Target, a response regulator receiver domain from Zobellia: MINTIVLVDDNNATNFIHETYLRRVNCAENILAFTMGQKAIDYLSNAEAFPELIFIDINMPTMDAWEFMDLYSELDPKLKINTRVILLTTSIIPSDADKMTKYREIKDMMYKPLNEEAIRGIMHEHFNLSF

Starting nanobody: QVQLVETGGGLVQPGGSLRLSCTASGFTVNDYVMNWVRQAPGKGLEWLSGIFPNIDTAYYADSVKGRFTISRDNAKNTLYLQMNSLQPDDTAVYFCAKGRGYTLRPGTINTLDIWGQGTQVTVSS

A model of the two together, with the target as the first chain:
Amino acid sequence: MINTIVLVDDNNATNFIHETYLRRVNCAENILAFTMGQKAIDYLSNAEAFPELIFIDINMPTMDAWEFMDLYSELDPKLKINTRVILLTTSIIPSDADKMTKYREIKDMMYKPLNEEAIRGIMHEHFNLSF
Amino acid sequence: QVQLVETGGGLVQPGGSLRLSCTASGFTVNDYVMNWVRQAPGKGLEWLSGIFPNIDTAYYADSVKGRFTISRDNAKNTLYLQMNSLQPDDTAVYFCAKGRGYTLRPGTINTLDIWGQGTQVTVSS
Repeated sequence: MINTIVLVDDNNATNFIHETYLRRVNCAENILAFTMGQKAIDYLSNAEAFPELIFIDINMPTMDAWEFMDLYSELDPKLKINTRVILLTTSIIPSDADKMTKYREIKDMMYKPLNEEAIRGIMHEHFNLSF
Repeated sequence: QVQLVETGGGLVQPGGSLRLSCTASGFTVNDYVMNWVRQAPGKGLEWLSGIFPNIDTAYYADSVKGRFTISRDNAKNTLYLQMNSLQPDDTAVYFCAKGRGYTLRPGTINTLDIWGQGTQVTVSS
């Protein structure tokens, strides 16, 4: 079980569904959901410990994932050392595929909504945990 | 029945070229990240290349970048690997593999759920 997962998606229903699946898998103690990228950045900027996993929707209206990653990249690297960022999208386009490679903090991109199979796969691949 | 079948392996001299094919049945190759992986004698699996679903963007391991090209033909439901400038250390069994439906990132062997049986490529003088 990891400690904290952060969800960043402007759609409350999506955050609710993802939190529901994460809790069914029982893979994390804390799940924090944000509907605005800037509020997630503000939270991280003041956090004493970073989440182990951040899910970010690519297409958010006020701050897209790339603007989020620019701000995130400026945060203290010592605090980010154990954090994995995964992008979520409903469809893939070439510009997003190209941009994903520019940020080493981005570990994966996935179709949303995530299901339990995807969550178990992430836990196995990135954390060597089986559920 | 879900299946991947690789063809096109064989013996080639150093500096030569070879094109591998991988025909899928039971699923549509364009819906998944499709990958090429190889295993040299006595070595572990090495991911080589992957292609995104629905777009032509592809990624390559540094060991093959510039020499190998992944592509697909959706009408034939077939994945290809064009290999140029082959060297003896490219000798391996080459596999095509389907990514699990949840990941869009090439380069992660742990997310590959359906594998072909492999095709032997031997590069020697």

The site spans a target strand carrying Asp108 to Tyr111, the loop and helix from Ile92 to Thr101, and a helix bearing Ala118 and Glu125. The nanobody's CDR2 loop meets the region around target Ile92 and Ala97, while CDR3 meets the strand and the other helix. Numbering is sequential along each chain, not by an antibody scheme.

Every structure and outcome here is computed, and none is measured. Substitutions are made in the best nanobody so far, called the template.

## Variant 1: position 52

With methionine in place of Phe52, the complex is predicted to form about as readily. Phenylalanine packs against target Ile92, Ala97 and Met100, whereas methionine keeps only Ile92, so the other two contacts seem dispensable here. The template is unchanged.

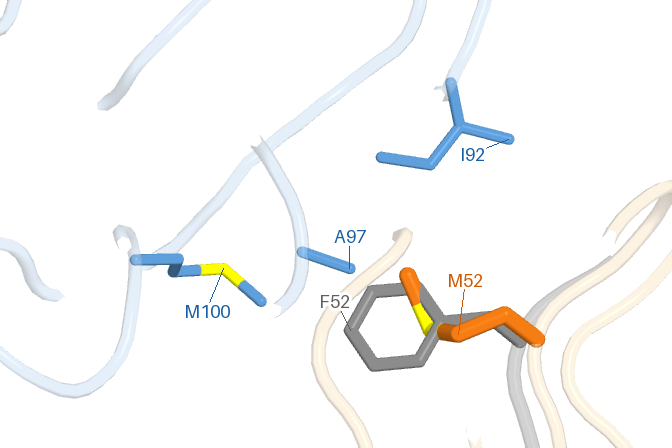
Methionine (orange) in place of Phe52 (gray), with target Ile92, Ala97 and Met100 (blue). These views use one predicted model apiece and draw its polar contacts as dashes; the text goes by what most predictions agree on, which may be fewer bonds.

## Variant 2: position 104

Tyrosine in place of Leu104 seems to diminish predicted affinity sharply. Leucine lies against target Met109, Met110 and Tyr111, with a backbone-to-backbone hydrogen bond to Met109. The variant cannot be placed reliably, perhaps because the ring fits poorly beside that strand.

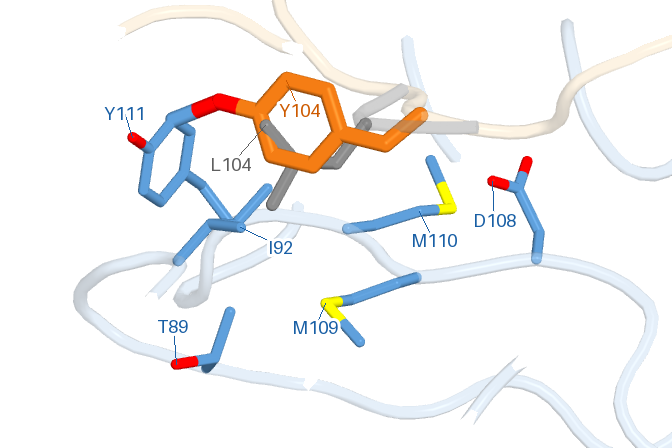
Tyrosine in place of Leu104, with target Met109, Met110 and Tyr111.

## Variant 3: positions 102 and 104

With threonine in place of Tyr102 and valine in place of Leu104, the variant is predicted to perform far worse than the template. Tyr102 rests on target Met110, Glu117 and Ala118. Both replacements are shorter and may lose packing, but no dependable pose emerges.

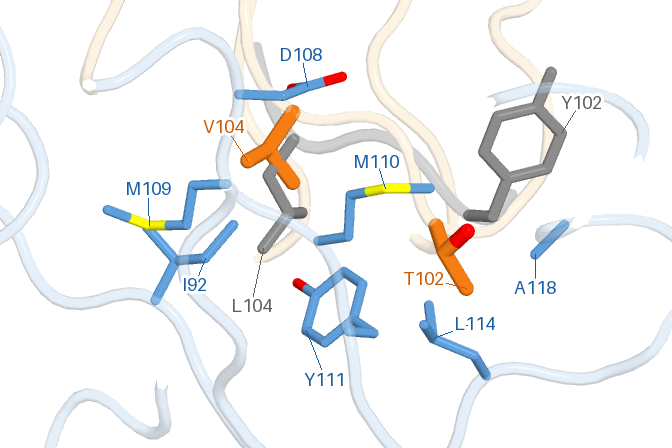
Threonine in place of Tyr102 and valine in place of Leu104, with target Met110 and Ala118.

## Variant 4: positions 57 and 102

With tyrosine in place of Thr57 and phenylalanine in place of Tyr102, modelled affinity is lower than the template's. Tyr57 keeps threonine's contact with target Ala97 and adds packing and a hydrogen bond to Asp98. Phe102 keeps target Ala118 and gains Gly121 but loses Met110 and Glu117, which may outweigh the additions.

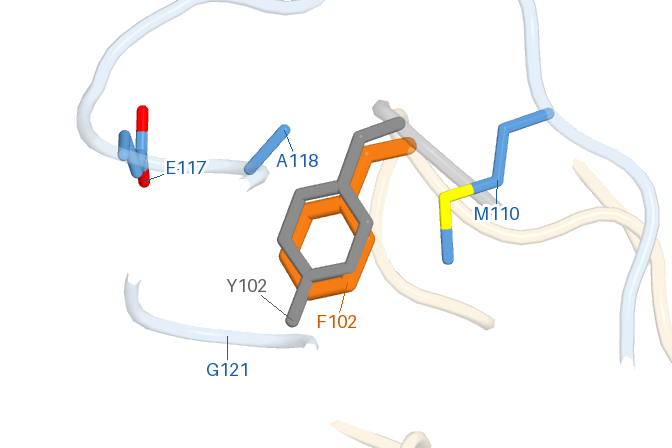
Phenylalanine in place of Tyr102, with target Met110, Glu117, Ala118 and Gly121.

## Variant 5: positions 52 and 111

For arginine in place of Phe52 and tyrosine in place of Thr111, the computed outcome is strongly negative for binding. Binder Thr111 only grazes target Glu125, and the new arrangement is uncertain. A charge on the hydrophobic patch beneath Phe52 is one plausible cause.

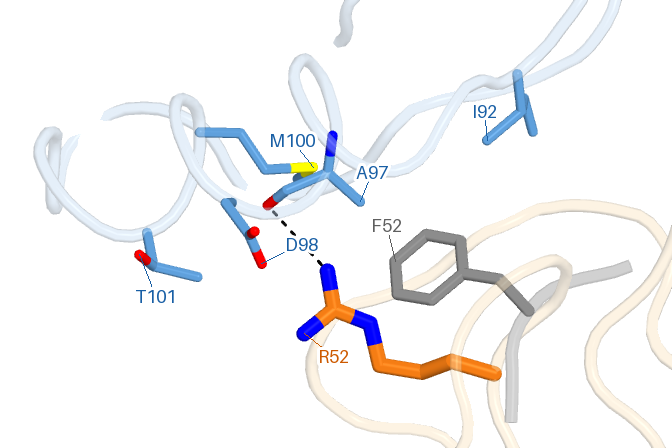
Arginine in place of Phe52, with target Ile92, Ala97 and Met100.

## Variant 6: positions 52 and 104

With leucine in place of Phe52 and phenylalanine in place of Leu104, the complex is predicted to form far less readily, without a reliable pose. Both positions stay hydrophobic, suggesting that shape matters too, whether around target Ile92 or along the strand.

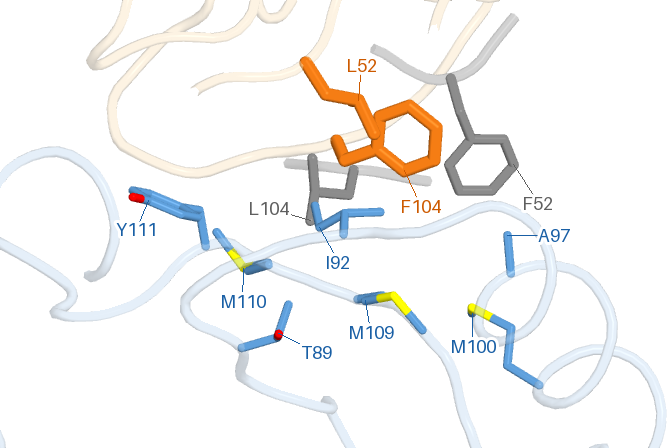
Leucine in place of Phe52 and phenylalanine in place of Leu104, with target Ile92 and Met109.

## Variant 7: positions 55 and 108

Tryptophan in place of Ile55, with arginine in place of Thr108, seems to diminish predicted affinity. Ile55 sits against target Ile92, Ile93 and Pro94, while binder Thr108 just brushes target Glu125. Tryptophan may crowd the target loop, but the pose is too uncertain to tell.

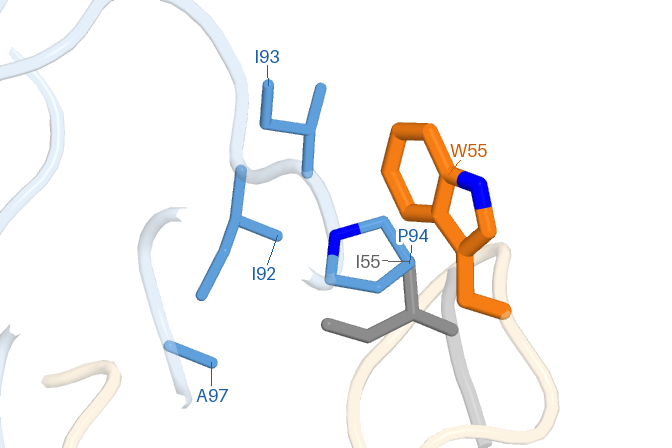
Tryptophan in place of Ile55, with target Ile92, Ile93 and Pro94.

## Variant 8: positions 52 and 102

With glycine in place of Phe52 and asparagine in place of Tyr102, the variant is expected to perform far worse than the template. No convincing complex emerges, plausibly because the rings covering target Ile92 and Met110 are both gone.

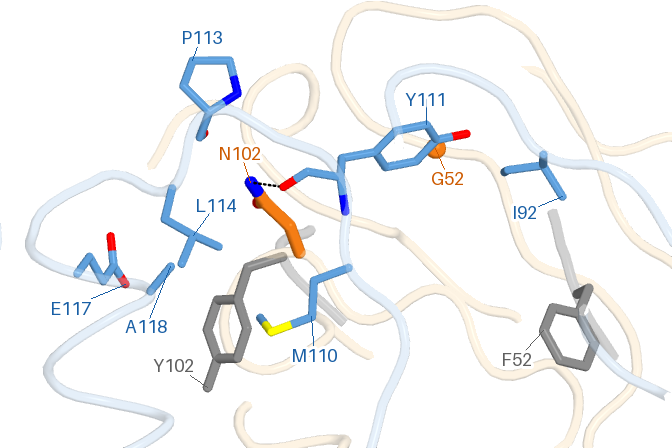
Glycine in place of Phe52 and asparagine in place of Tyr102, with target Ile92, Met110 and Ala118.

## Variant 9: positions 103 and 105

With serine in place of Thr103 and glycine in place of Arg105, predicted affinity is much lower. Thr103 hydrogen-bonds to target Asp108. Arg105 lies against that same aspartate, bonds to the backbone of target Lys107 and forms a salt bridge with Glu125. The new pose is unreliable, but glycine has no side chain to match arginine's reach.

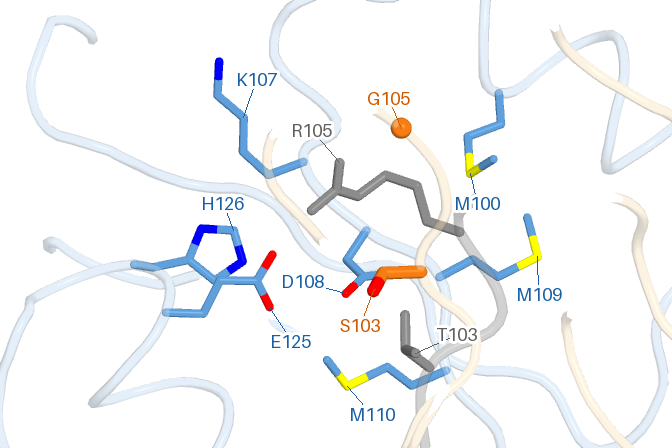
Serine in place of Thr103 and glycine in place of Arg105, laid onto the template's pose, with target Lys107, Asp108 and Glu125.

## Variant 10: position 104

For glycine in place of Leu104, the computed outcome is strongly negative, with no trustworthy pose. Glycine could still make the backbone bond to target Met109, so the loss probably reflects missing packing or a floppier loop.

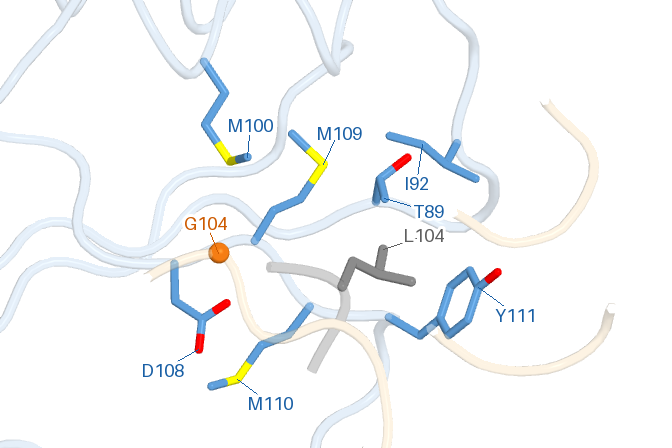
Glycine in place of Leu104, laid onto the template's pose, with target Met109, Met110 and Tyr111.

## Variant 11: positions 52 and 59

With tryptophan in place of Phe52 and asparagine in place of Tyr59, the complex is predicted to form more readily. Trp52 still covers target Ile92, Ala97 and Met100, and binder Leu104 now reaches Ile92 too. Asn59 makes no lasting contact, giving up tyrosine's hydrogen bond to the target Ala97 backbone and its packing against Thr101. The larger ring may fill the hydrophobic patch better, though neither substitution is tested alone. Both enter the template.

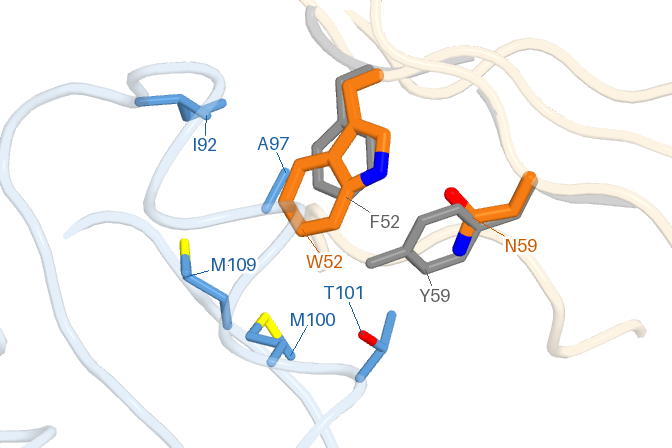
Tryptophan in place of Phe52 and asparagine in place of Tyr59, with target Ile92, Ala97, Met100 and Thr101.

## Variant 12: positions 57 and 100

Tyrosine in place of Thr57, with proline in place of Arg100, seems to enhance predicted affinity. Where threonine only skims the surface, Tyr57 packs against target Ala97 and Asp98 and hydrogen-bonds to the latter. Binder Arg100 has no steady contact, and proline scarcely meets target Glu117 but may stiffen CDR3.

Binder Arg105 trades its backbone bond to target Asp108 for salt bridges with Asp108 and Glu125, and binder Thr108 gains a hydrogen bond to that glutamate. The credit cannot be divided, and both substitutions are carried forward.

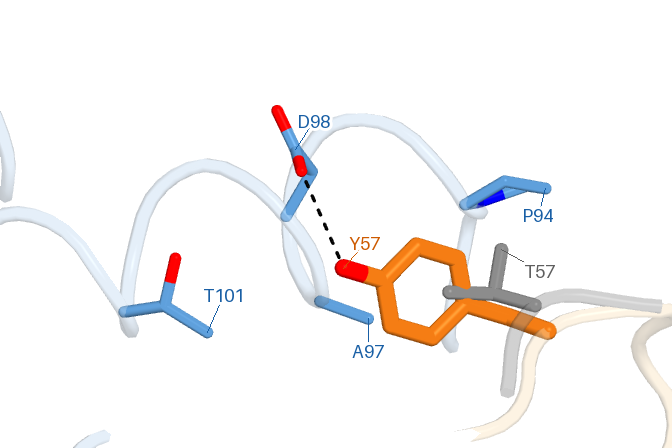
Tyrosine in place of Thr57, with target Ala97 and Asp98.

## Variant 13: positions 57 and 102

With phenylalanine in place of Tyr57 and leucine in place of Tyr102, the variant is predicted to perform far worse. In this template, Tyr102 rests on target Met110, Ala118 and Gly121 and hydrogen-bonds to Glu125 and the Gly121 backbone. The new pose is uncertain, but removing both hydroxyls probably costs these bonds and the one to target Asp98.

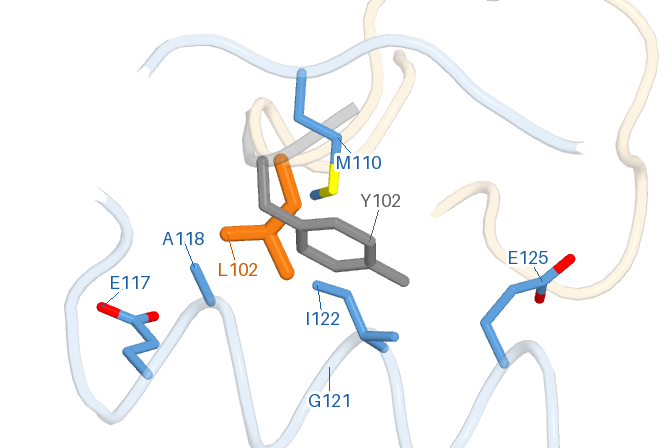
Leucine in place of Tyr102, with target Met110, Gly121 and Glu125.

## Variant 14: position 103

With serine in place of Thr103, modelled affinity is higher, and serine joins the template. It keeps the hydrogen bond to target Asp108. Binder Arg105 regains its backbone bond to that aspartate but loses both salt bridges, and binder Thr108 loses its bond to target Glu125. These contacts do not readily explain the gain. The result does suggest that losing Arg105 caused the setback in variant 9, though the template differs.

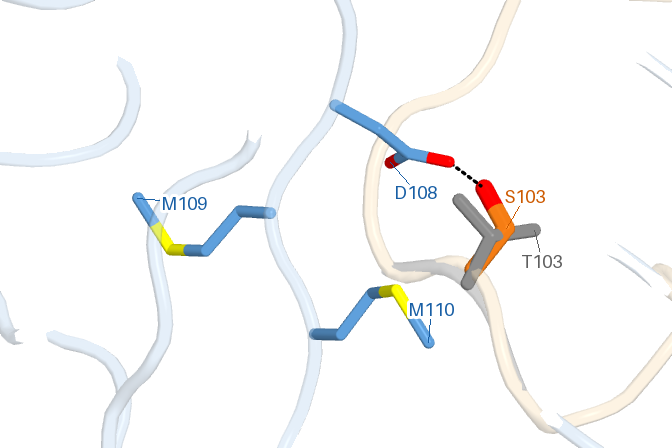
Serine in place of Thr103, with target Asp108, Met109 and Met110.

## Variant 15: positions 52 and 54

For glycine in place of both Trp52 and Asn54, the computed outcome is strongly negative. Trp52 covers target Ile92, Ala97, Met100 and Met109, while binder Asn54 hydrogen-bonds to target Tyr111. Stripping both side chains may also loosen CDR2, and no reliable pose remains.

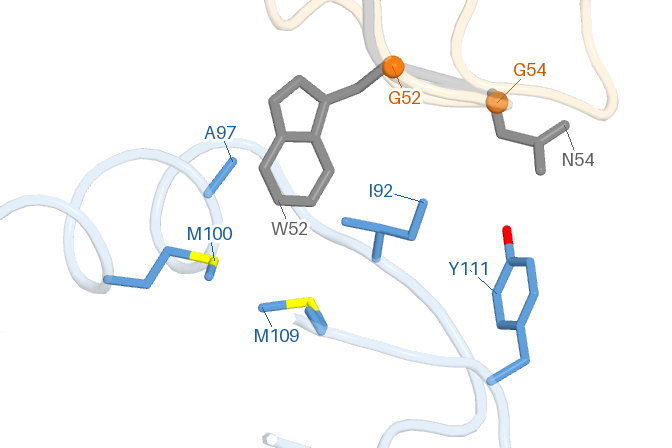
Glycine in place of Trp52 and Asn54, laid onto the template's pose, with target Ile92, Met100 and Tyr111.

## Variant 16: positions 55 and 102

With leucine in place of Ile55 and phenylalanine in place of Tyr102, the complex is predicted to form far less readily. Leu55 keeps isoleucine's partners, although neighbouring Asn54 loses its bond to target Tyr111. Phe102 loses contact with target Ile122 and the hydrogen bonds to Gly121 and Glu125. The missing hydroxyl is a likely cause, but it is not isolated.

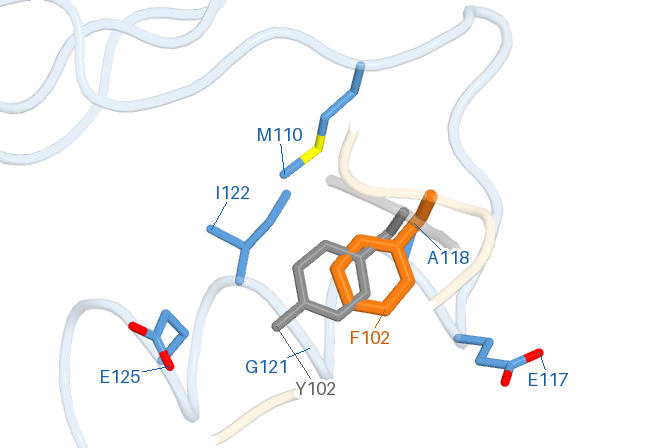
Phenylalanine in place of Tyr102, with target Gly121, Ile122 and Glu125.

## The final design

The best design is variant 14, predicted to bind far better than the start. It carries Trp52, Tyr57, Asn59, Pro100 and Ser103.

Final sequence: QVQLVETGGGLVQPGGSLRLSCTASGFTVNDYVMNWVRQAPGKGLEWLSGIWPNIDYANYADSVKGRFTISRDNAKNTLYLQMNSLQPDDTAVYFCAKGPGYSLRPGTINTLDIWGQGTQVTVSS

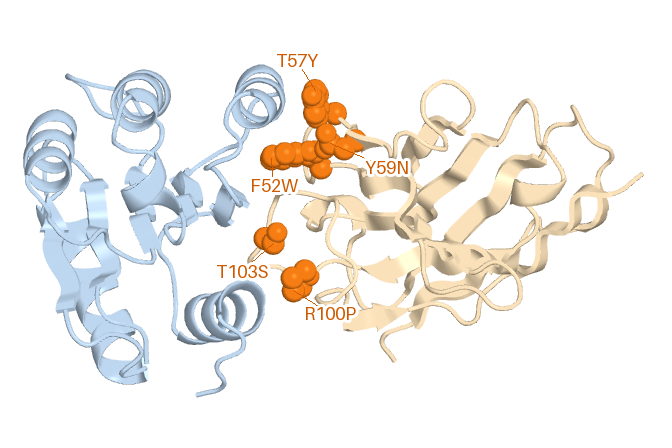
The final complex, with the target pale blue, the binder pale orange and substituted side chains as orange spheres.

In CDR2, the predictions favor a large hydrophobic side chain at 52 over target Ile92, Ala97 and Met100, isoleucine at 55 against the target loop, and hydrogen-bonding residues at 54 and 57 facing target Tyr111 and Asp98. In CDR3, they favor tyrosine at 102 against the helix, then serine, leucine and arginine at 103 to 105 along the strand.

They disfavor both tyrosine and glycine in place of Leu104, each tested alone. On the weaker evidence of paired substitutions, they also argue against replacing Tyr102, removing Arg105, or putting glycine or arginine at binder position 52.